# Side-chain changes in a helical minibinder against Protein C10

The surface of vertebrate Protein C10 covered by the binder consisted of hydrophobic side chains from several helices, bordered by a basic patch, a short polar loop and an extended stretch rich in proline. The binder, a 76-residue miniprotein, laid two helices across it. All structures and binding outcomes described here were predicted computationally, and none was measured.

Target sequence: MASAPAQQPTLTVEQARVVLSEVIQAFSVPENAARMEEARESACNDMGKMLQLVLPVATQIQQEVIKAYGFNNEGEGVLKFARLVKMYETQDPEIAAMSVKLKSLLLPPLSTPPIGSGIPTS

Starting binder sequence: SLLMRMLREIEEEERRMLREGIRAIKEILKPYYDRAKSEEDKEDVEFYKEMMIELVKDYLEKEKELAIKELFKEFQ

In silico complex, binder last:
Amino acid sequence: MASAPAQQPTLTVEQARVVLSEVIQAFSVPENAARMEEARESACNDMGKMLQLVLPVATQIQQEVIKAYGFNNEGEGVLKFARLVKMYETQDPEIAAMSVKLKSLLLPPLSTPPIGSGIPTS
Amino acid sequence: SLLMRMLREIEEEERRMLREGIRAIKEILKPYYDRAKSEEDKEDVEFYKEMMIELVKDYLEKEKELAIKELFKEFQ
Repeated sequence: MASAPAQQPTLTVEQARVVLSEVIQAFSVPENAARMEEARESACNDMGKMLQLVLPVATQIQQEVIKAYGFNNEGEGVLKFARLVKMYETQDPEIAAMSVKLKSLLLPPLSTPPIGSGIPTS
Repeated sequence: SLLMRMLREIEEEERRMLREGIRAIKEILKPYYDRAKSEEDKEDVEFYKEMMIELVKDYLEKEKELAIKELFKEFQ
């Protein structure tokens, strides 16, 4: 097991679809939704904090799912998974739609508009 | 004019947030760059970086459009 090269698995389009669906569903798990909400609230409408606090949580959620399918849990697995999804989304409209959905989950909307929140002041 | 100043402030805030986002992405990905041993691994990191930068740009463009729409409501 540990003697195998640090290679990521090759998935069929059907397998990629299953894994991607499970990643998307993982963001709805109450524990994970709470982790994302806590990070978003800590970011306080600051884009730099948003990325530094929210994105690692979102990445961890992805890693926790894809490791069951043989992806490296050291971080490179998420990179390889992103490349695999990109490869199939050009061929498969369902994967393309799920990719758009996943991307929206990685950067959720801020609680208040960060750019225009102060415009209607007196 | 007040309208032009407020539009400029919206654009300046967008640029600031984009700079902060790109900096954060590079810091998050730095360990992956440092561990990349092959050209394919470097391409994977670069691909992920460009994907994340595009997500930030798309997010900020939407936020800017909303801010501009709210601004023009105040001048209607």

Each mutant was made from, and compared with, the best design up to that point, called the working design.

## Glu63 to Arg

Glu63, in the binder's second helix, rested against target Pro114. Changing it to Arg was predicted to improve binding, and the mutant became the working design. Arg63 only grazed target Leu110, Pro113 and Pro114, so the benefit may have arisen elsewhere: binder Glu43 gained a salt bridge to target Arg83 and binder Lys62 met target Leu110, although binder Tyr59 lost some contacts.

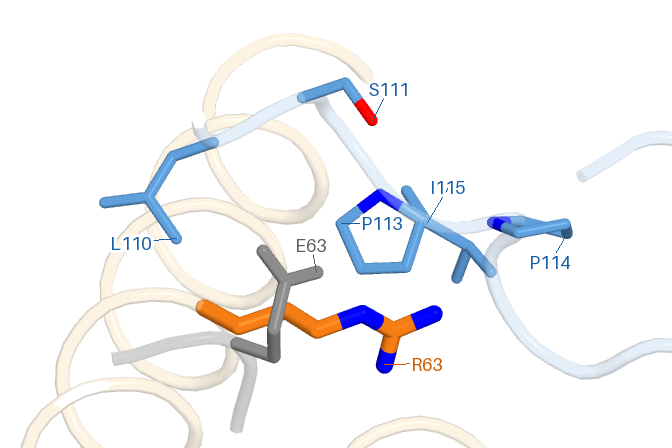
Glu63 to Arg near target Leu110, Pro113 and Pro114, with the old side chain gray, the new one orange and target residues blue. The close-ups each come from a single predicted structure, whose polar contacts are dashed; some don't hold up in repeat predictions, and the text doesn't count them.

## Glu9 to Ala

In the binder's first helix, Glu9 made only glancing contact with target Ile119. With Ala in its place, predicted binding was about the same, and the change was not kept. Ala9 packed against target Pro120, a contact that apparently added little.

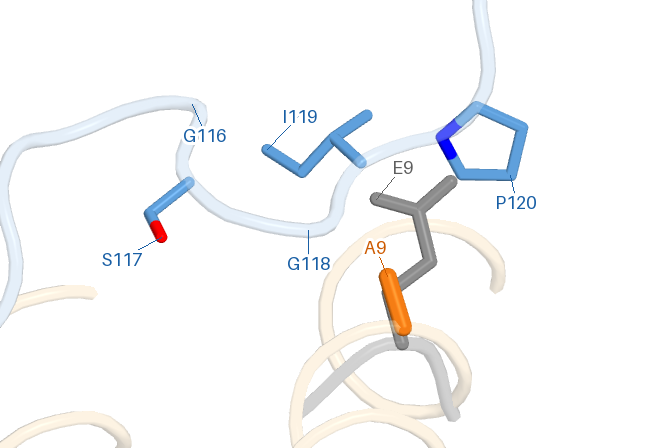
Glu9 to Ala beside the target segment from Gly116 to Pro120.

## Phe47 to Ser

Binder Phe47, which lay in the second helix against target Ala82, Arg83 and Lys86, was replaced by Ser. The mutant came out level in the prediction, and Phe47 stayed. Ser47 scarcely reached target Arg83 and Lys86, and binder Met51 lost contact with target Ala82. The ring therefore seemed dispensable despite its broad packing.

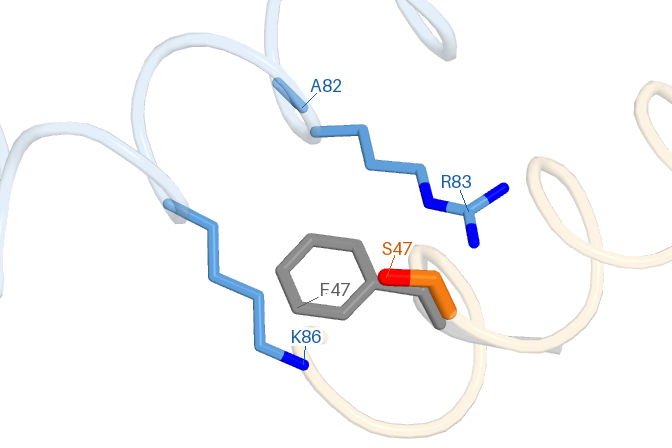
Phe47 to Ser with target Ala82, Arg83 and Lys86.

## Glu20 to Gln

Glu20 of the binder's first helix held its negative charge close to that of target Asp46. Its neutral counterpart, Gln, made no appreciable difference to computed binding and was not adopted. Gln20 hydrogen-bonded to the backbone of target Met47, but this bond and the relief of repulsion were evidently insufficient.

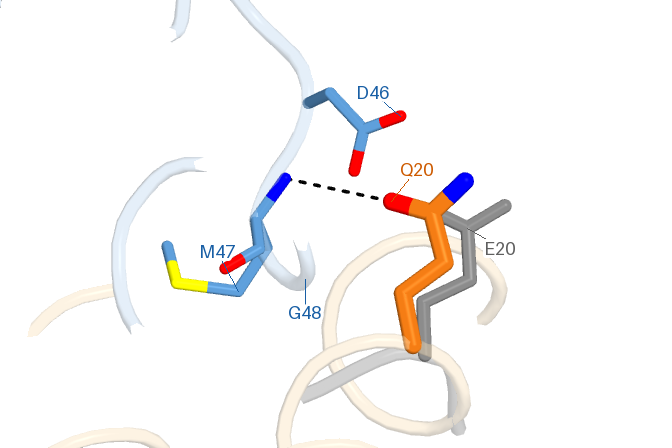
Glu20 to Gln beside target Asp46, Met47 and Gly48.

## Tyr48 to Val

From the second helix, binder Tyr48 covered target Val78, Leu79 and Ala82. The Val mutant was predicted to bind more weakly and was set aside. Val48 reached only Leu79 of that patch, and binder Tyr32, Val45 and Phe47 also lost packing. A short, branched side chain probably could not fill the space occupied by the ring.

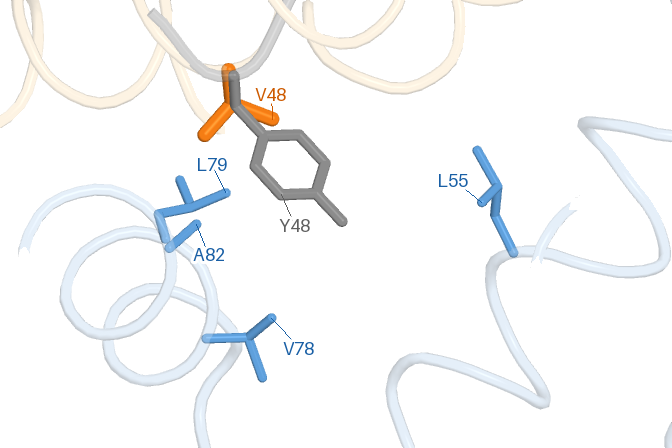
Tyr48 to Val with target Leu55, Val78, Leu79 and Ala82.

## Glu40 to Asn

Binder Glu40, early in the second helix, was in marginal contact with target Lys80 and Arg83 in the working design. The change to Asn was computed to be strongly unfavorable, so Glu40 remained. The mutant could not be placed reliably on the target. Loss of negative charge beside the basic patch, or the lower helix propensity of Asn, may have contributed, but no contacts were available to support either explanation.

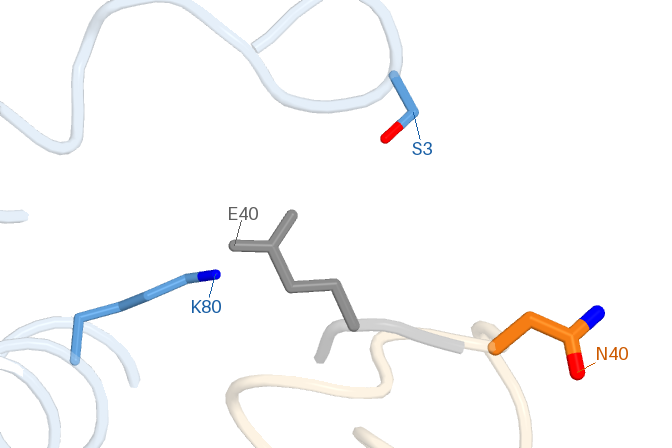
Glu40 to Asn near target Ser3 and Lys80, with the mutant superimposed on the earlier design's pose.

## Ala24 to Gln

Ala24, in the binder's first helix, sat against target Gly48 and Leu51. With Gln there, the mutant came out behind in the prediction and was dropped. Gln24 packed only against target Gly48, while binder Met17 and Ile28 lost contact with target Met47 and Gln52, respectively. Glycine lets a neighboring helix approach closely, and the longer side chain probably disturbed that fit.

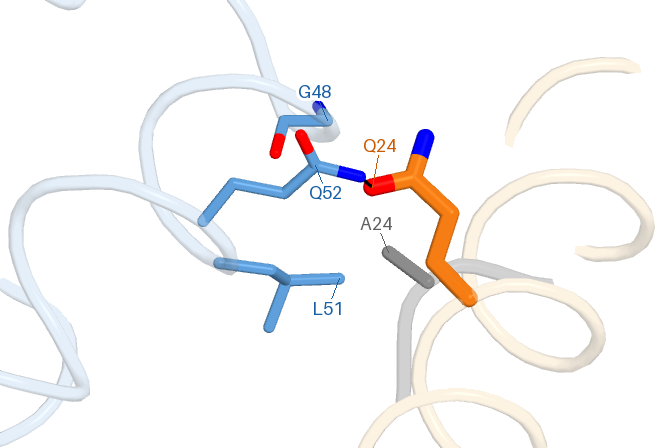
Ala24 to Gln opposite target Gly48, Leu51 and Gln52.

## Glu20 to Ser

Binder Glu20, still close to the like charge of target Asp46, was next changed to Ser. This mutant was predicted to bind more tightly and became the working design. Ser20 formed hydrogen bonds to target Asp46 and the backbone of target Gly48. Since Gln had also removed the charge, without benefit, the gain probably depended on a short side chain holding its hydroxyl at a suitable distance.

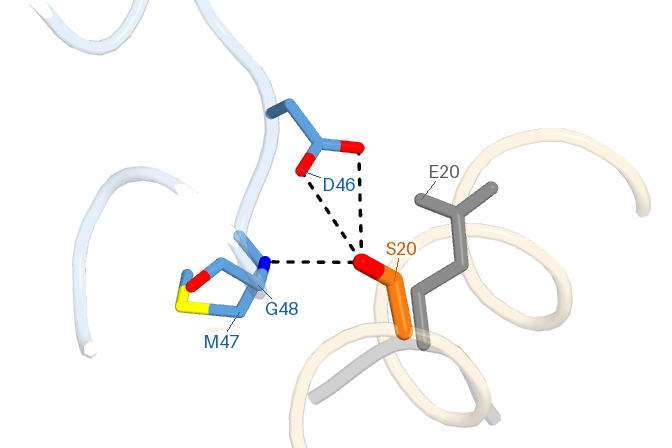
Glu20 to Ser with target Asp46, Met47 and Gly48.

## Tyr48 to Met

Met was substituted for binder Tyr48, the ring lying over target Val78, Leu79 and Ala82. The change was predicted to impair binding, and Tyr was retained. Met48 contacted only target Leu79, and the salt bridges from binder Arg35 and Asp41 to target Glu76 and Lys80 disappeared. Together with the Val result, this suggested that hydrophobicity alone could not replace the breadth of the ring.

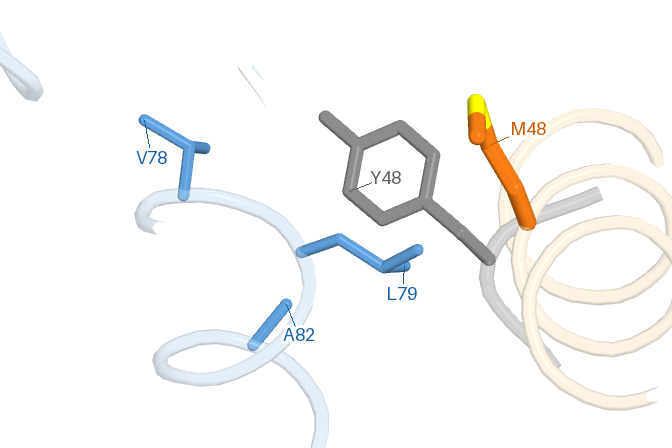
Tyr48 to Met over target Val78, Leu79 and Ala82.

## Met17 to Gln

Met17, in the binder's first helix, leaned on target Met47. Its replacement by Gln came out ahead in the prediction and was carried forward. Gln17 preserved that packing and added hydrogen bonds to the backbone of target Asn45 and Met47. Farther away, binder Ala67 and Glu70 met target Pro113 and Thr112. The amide probably helped by satisfying backbone groups for which Met offered no good partner.

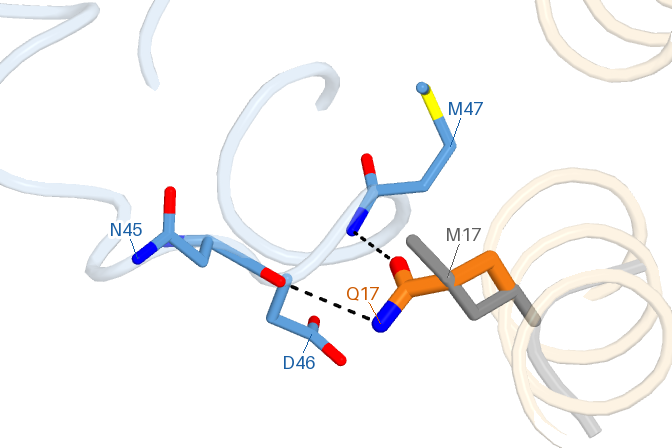
Met17 to Gln beside target Asn45, Asp46 and Met47.

## Ser20 to Phe

Binder Ser20, hydrogen-bonded to target Asp46 and Gly48, was changed to Phe. By the model, this mutant was less likely to bind, and Ser20 stayed. The ring only brushed those residues, and binder Gln17 lost its bond to target Asn45. The result was consistent with a site suited to a small polar group.

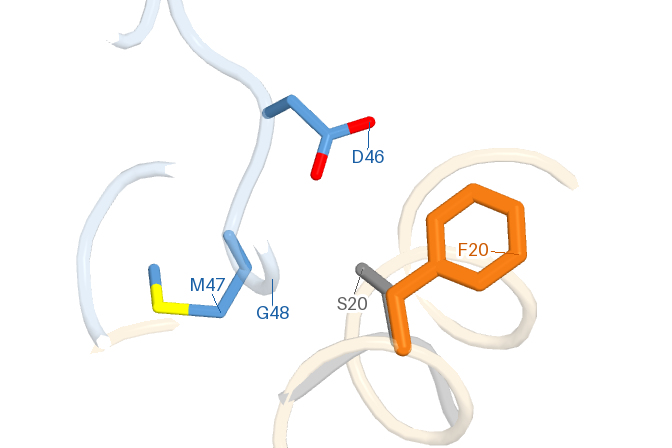
Ser20 to Phe near target Asp46, Met47 and Gly48.

## Lys62 to His

Lys62 of the binder's second helix lay along target Leu110. Exchanging it for His left predicted binding essentially unchanged, and the working design stood. His62 packed against the same leucine, suggesting that either side chain could supply the contact.

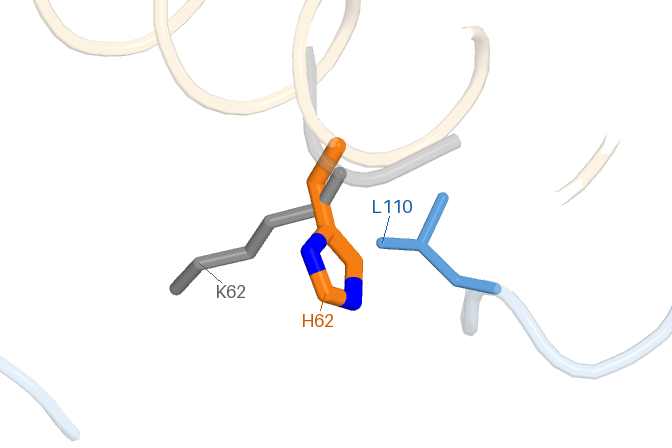
Lys62 to His against target Leu110.

## Glu43 to Asp

Binder Glu43, in the second helix, formed a salt bridge with target Arg83. Shortening it to Asp put the mutant far behind in the prediction, and the change was rejected. Asp43 hardly reached that arginine, and the binder shifted on the target, gaining some contacts but losing hydrogen bonds to the backbone of target Asn45 and Glu74. With the charge conserved, the penalty probably reflected shorter reach, and perhaps the poorer helix propensity of Asp.

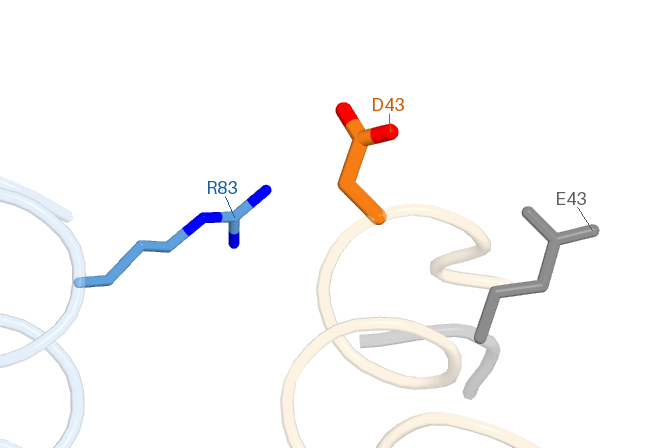
Glu43 to Asp near target Arg83, with the old binder superimposed on the new pose.

## Arg35 to Asn

Late in the first helix, binder Arg35 paired with target Glu76 and hydrogen-bonded to the backbone of target Glu74. The change to Asn was computed to be roughly neutral and was not kept. Asn35 made no persistent contact with the target, implying that the arginine's interactions brought little net benefit, as is common for exposed charges.

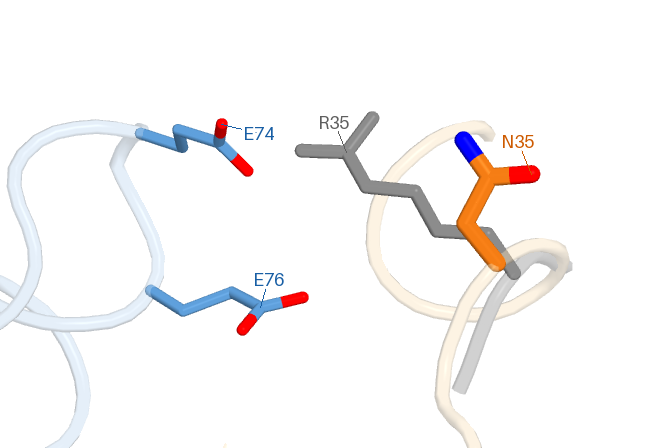
Arg35 to Asn with target Glu74 and Glu76.

## Met6 to Gly

Met6, near the binder's amino terminus, lightly touched target Ile115. The Gly mutant was predicted to bind about as well as the working design, which was retained. Gly6 had no lasting target contact, but there had probably been little to lose.

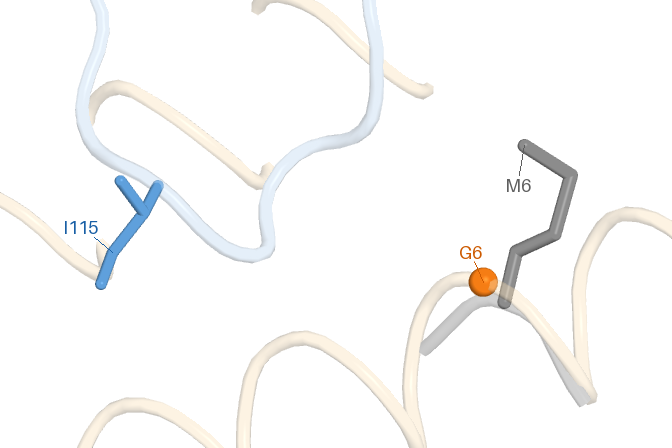
Met6 to Gly near target Ile115.

## Ala24 to His

Binder Ala24, now nestled among target Gly48, Leu51 and Gln52, was changed to His. The mutant was predicted to bind much more weakly and was discarded. His24 kept those neighbors and hydrogen-bonded to the backbone of target Gly48, but binder Ser20 lost its hydrogen bonds and binder Gln17 its bond to target Asn45. As with Gln here, added bulk appeared to disrupt contacts along the helix.

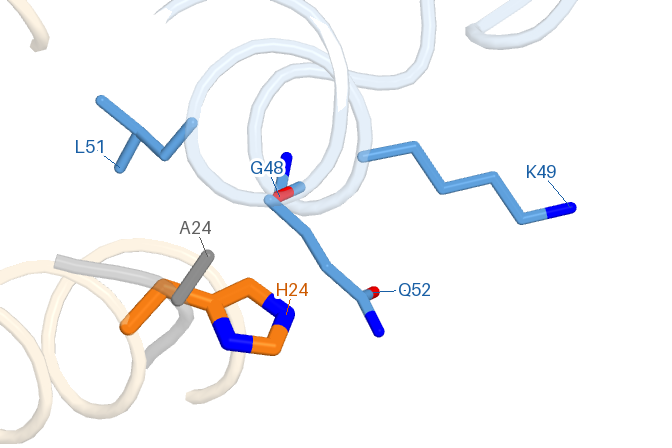
Ala24 to His among target Gly48, Lys49, Leu51 and Gln52.

## Ile28 to Leu

Ile28 of the binder's first helix contacted target Leu51, Gln52 and Leu55. Its isomer Leu came out neither ahead nor behind in the prediction, so Ile28 remained. Leu28 met the same residues, suggesting that the position of the branch mattered little.

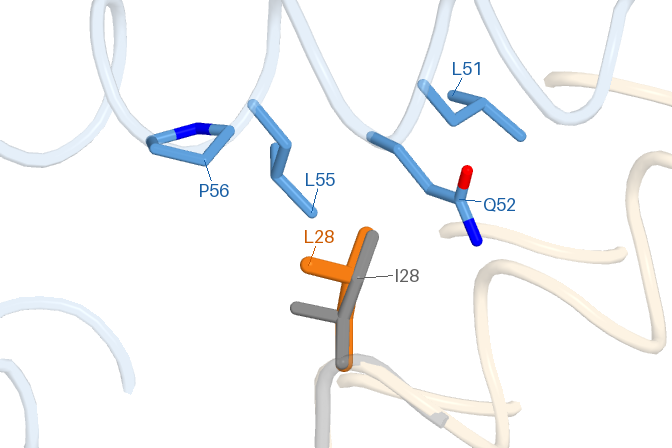
Ile28 to Leu with target Leu51, Gln52, Leu55 and Pro56.

## Ile25 to Lys

Binder Ile25, also in the first helix, packed against target Leu51. With Lys in its place, the design was far less likely to bind, by the model, and the change was not adopted. No dependable arrangement of the complex emerged. Burying a charge in hydrophobic surroundings was a plausible cause, though it could not be checked against contacts.

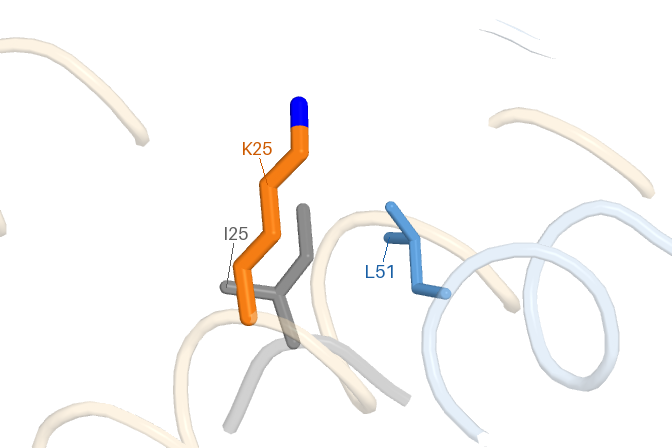
Ile25 to Lys near target Leu51.

## Met17 to Gln, Glu20 to Ser and Glu63 to Arg together

The best design overall carried these three changes. It came out far ahead of the starting design in the prediction, and its interface was modelled with confidence.

Final binder sequence: SLLMRMLREIEEEERRQLRSGIRAIKEILKPYYDRAKSEEDKEDVEFYKEMMIELVKDYLEKRKELAIKELFKEFQ

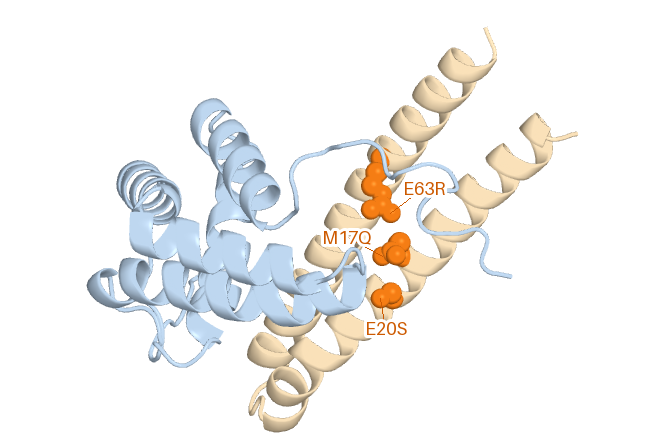
The whole final complex, with the target pale blue, the binder pale orange and side chains that differ from the start as orange spheres.

## What the predictions favored against Protein C10

Along the binder's first helix, the predictions favored polar side chains matched to target Asn45 through Gly48: an amide at position 17 and a small hydroxyl-bearing residue at 20. Beside target Leu51, they favored compact Ala at binder position 24 and hydrophobic Ile at 25, while 28 accepted Ile or Leu.

On the second helix, they favored aromatic Tyr48 over target Leu79 and Ala82, and glutamates at 40 and 43 facing target Lys80 and Arg83. Arg was preferred to Glu at binder position 63, possibly for indirect reasons. Binder positions 6, 9, 35, 47 and 62 each tolerated the one replacement tried.

The changes to avoid, by these predictions, were added bulk at binder position 24, a large nonpolar ring at 20, Lys at 25, smaller nonaromatic residues at 48, and shorter substitutes for the glutamates facing the basic patch.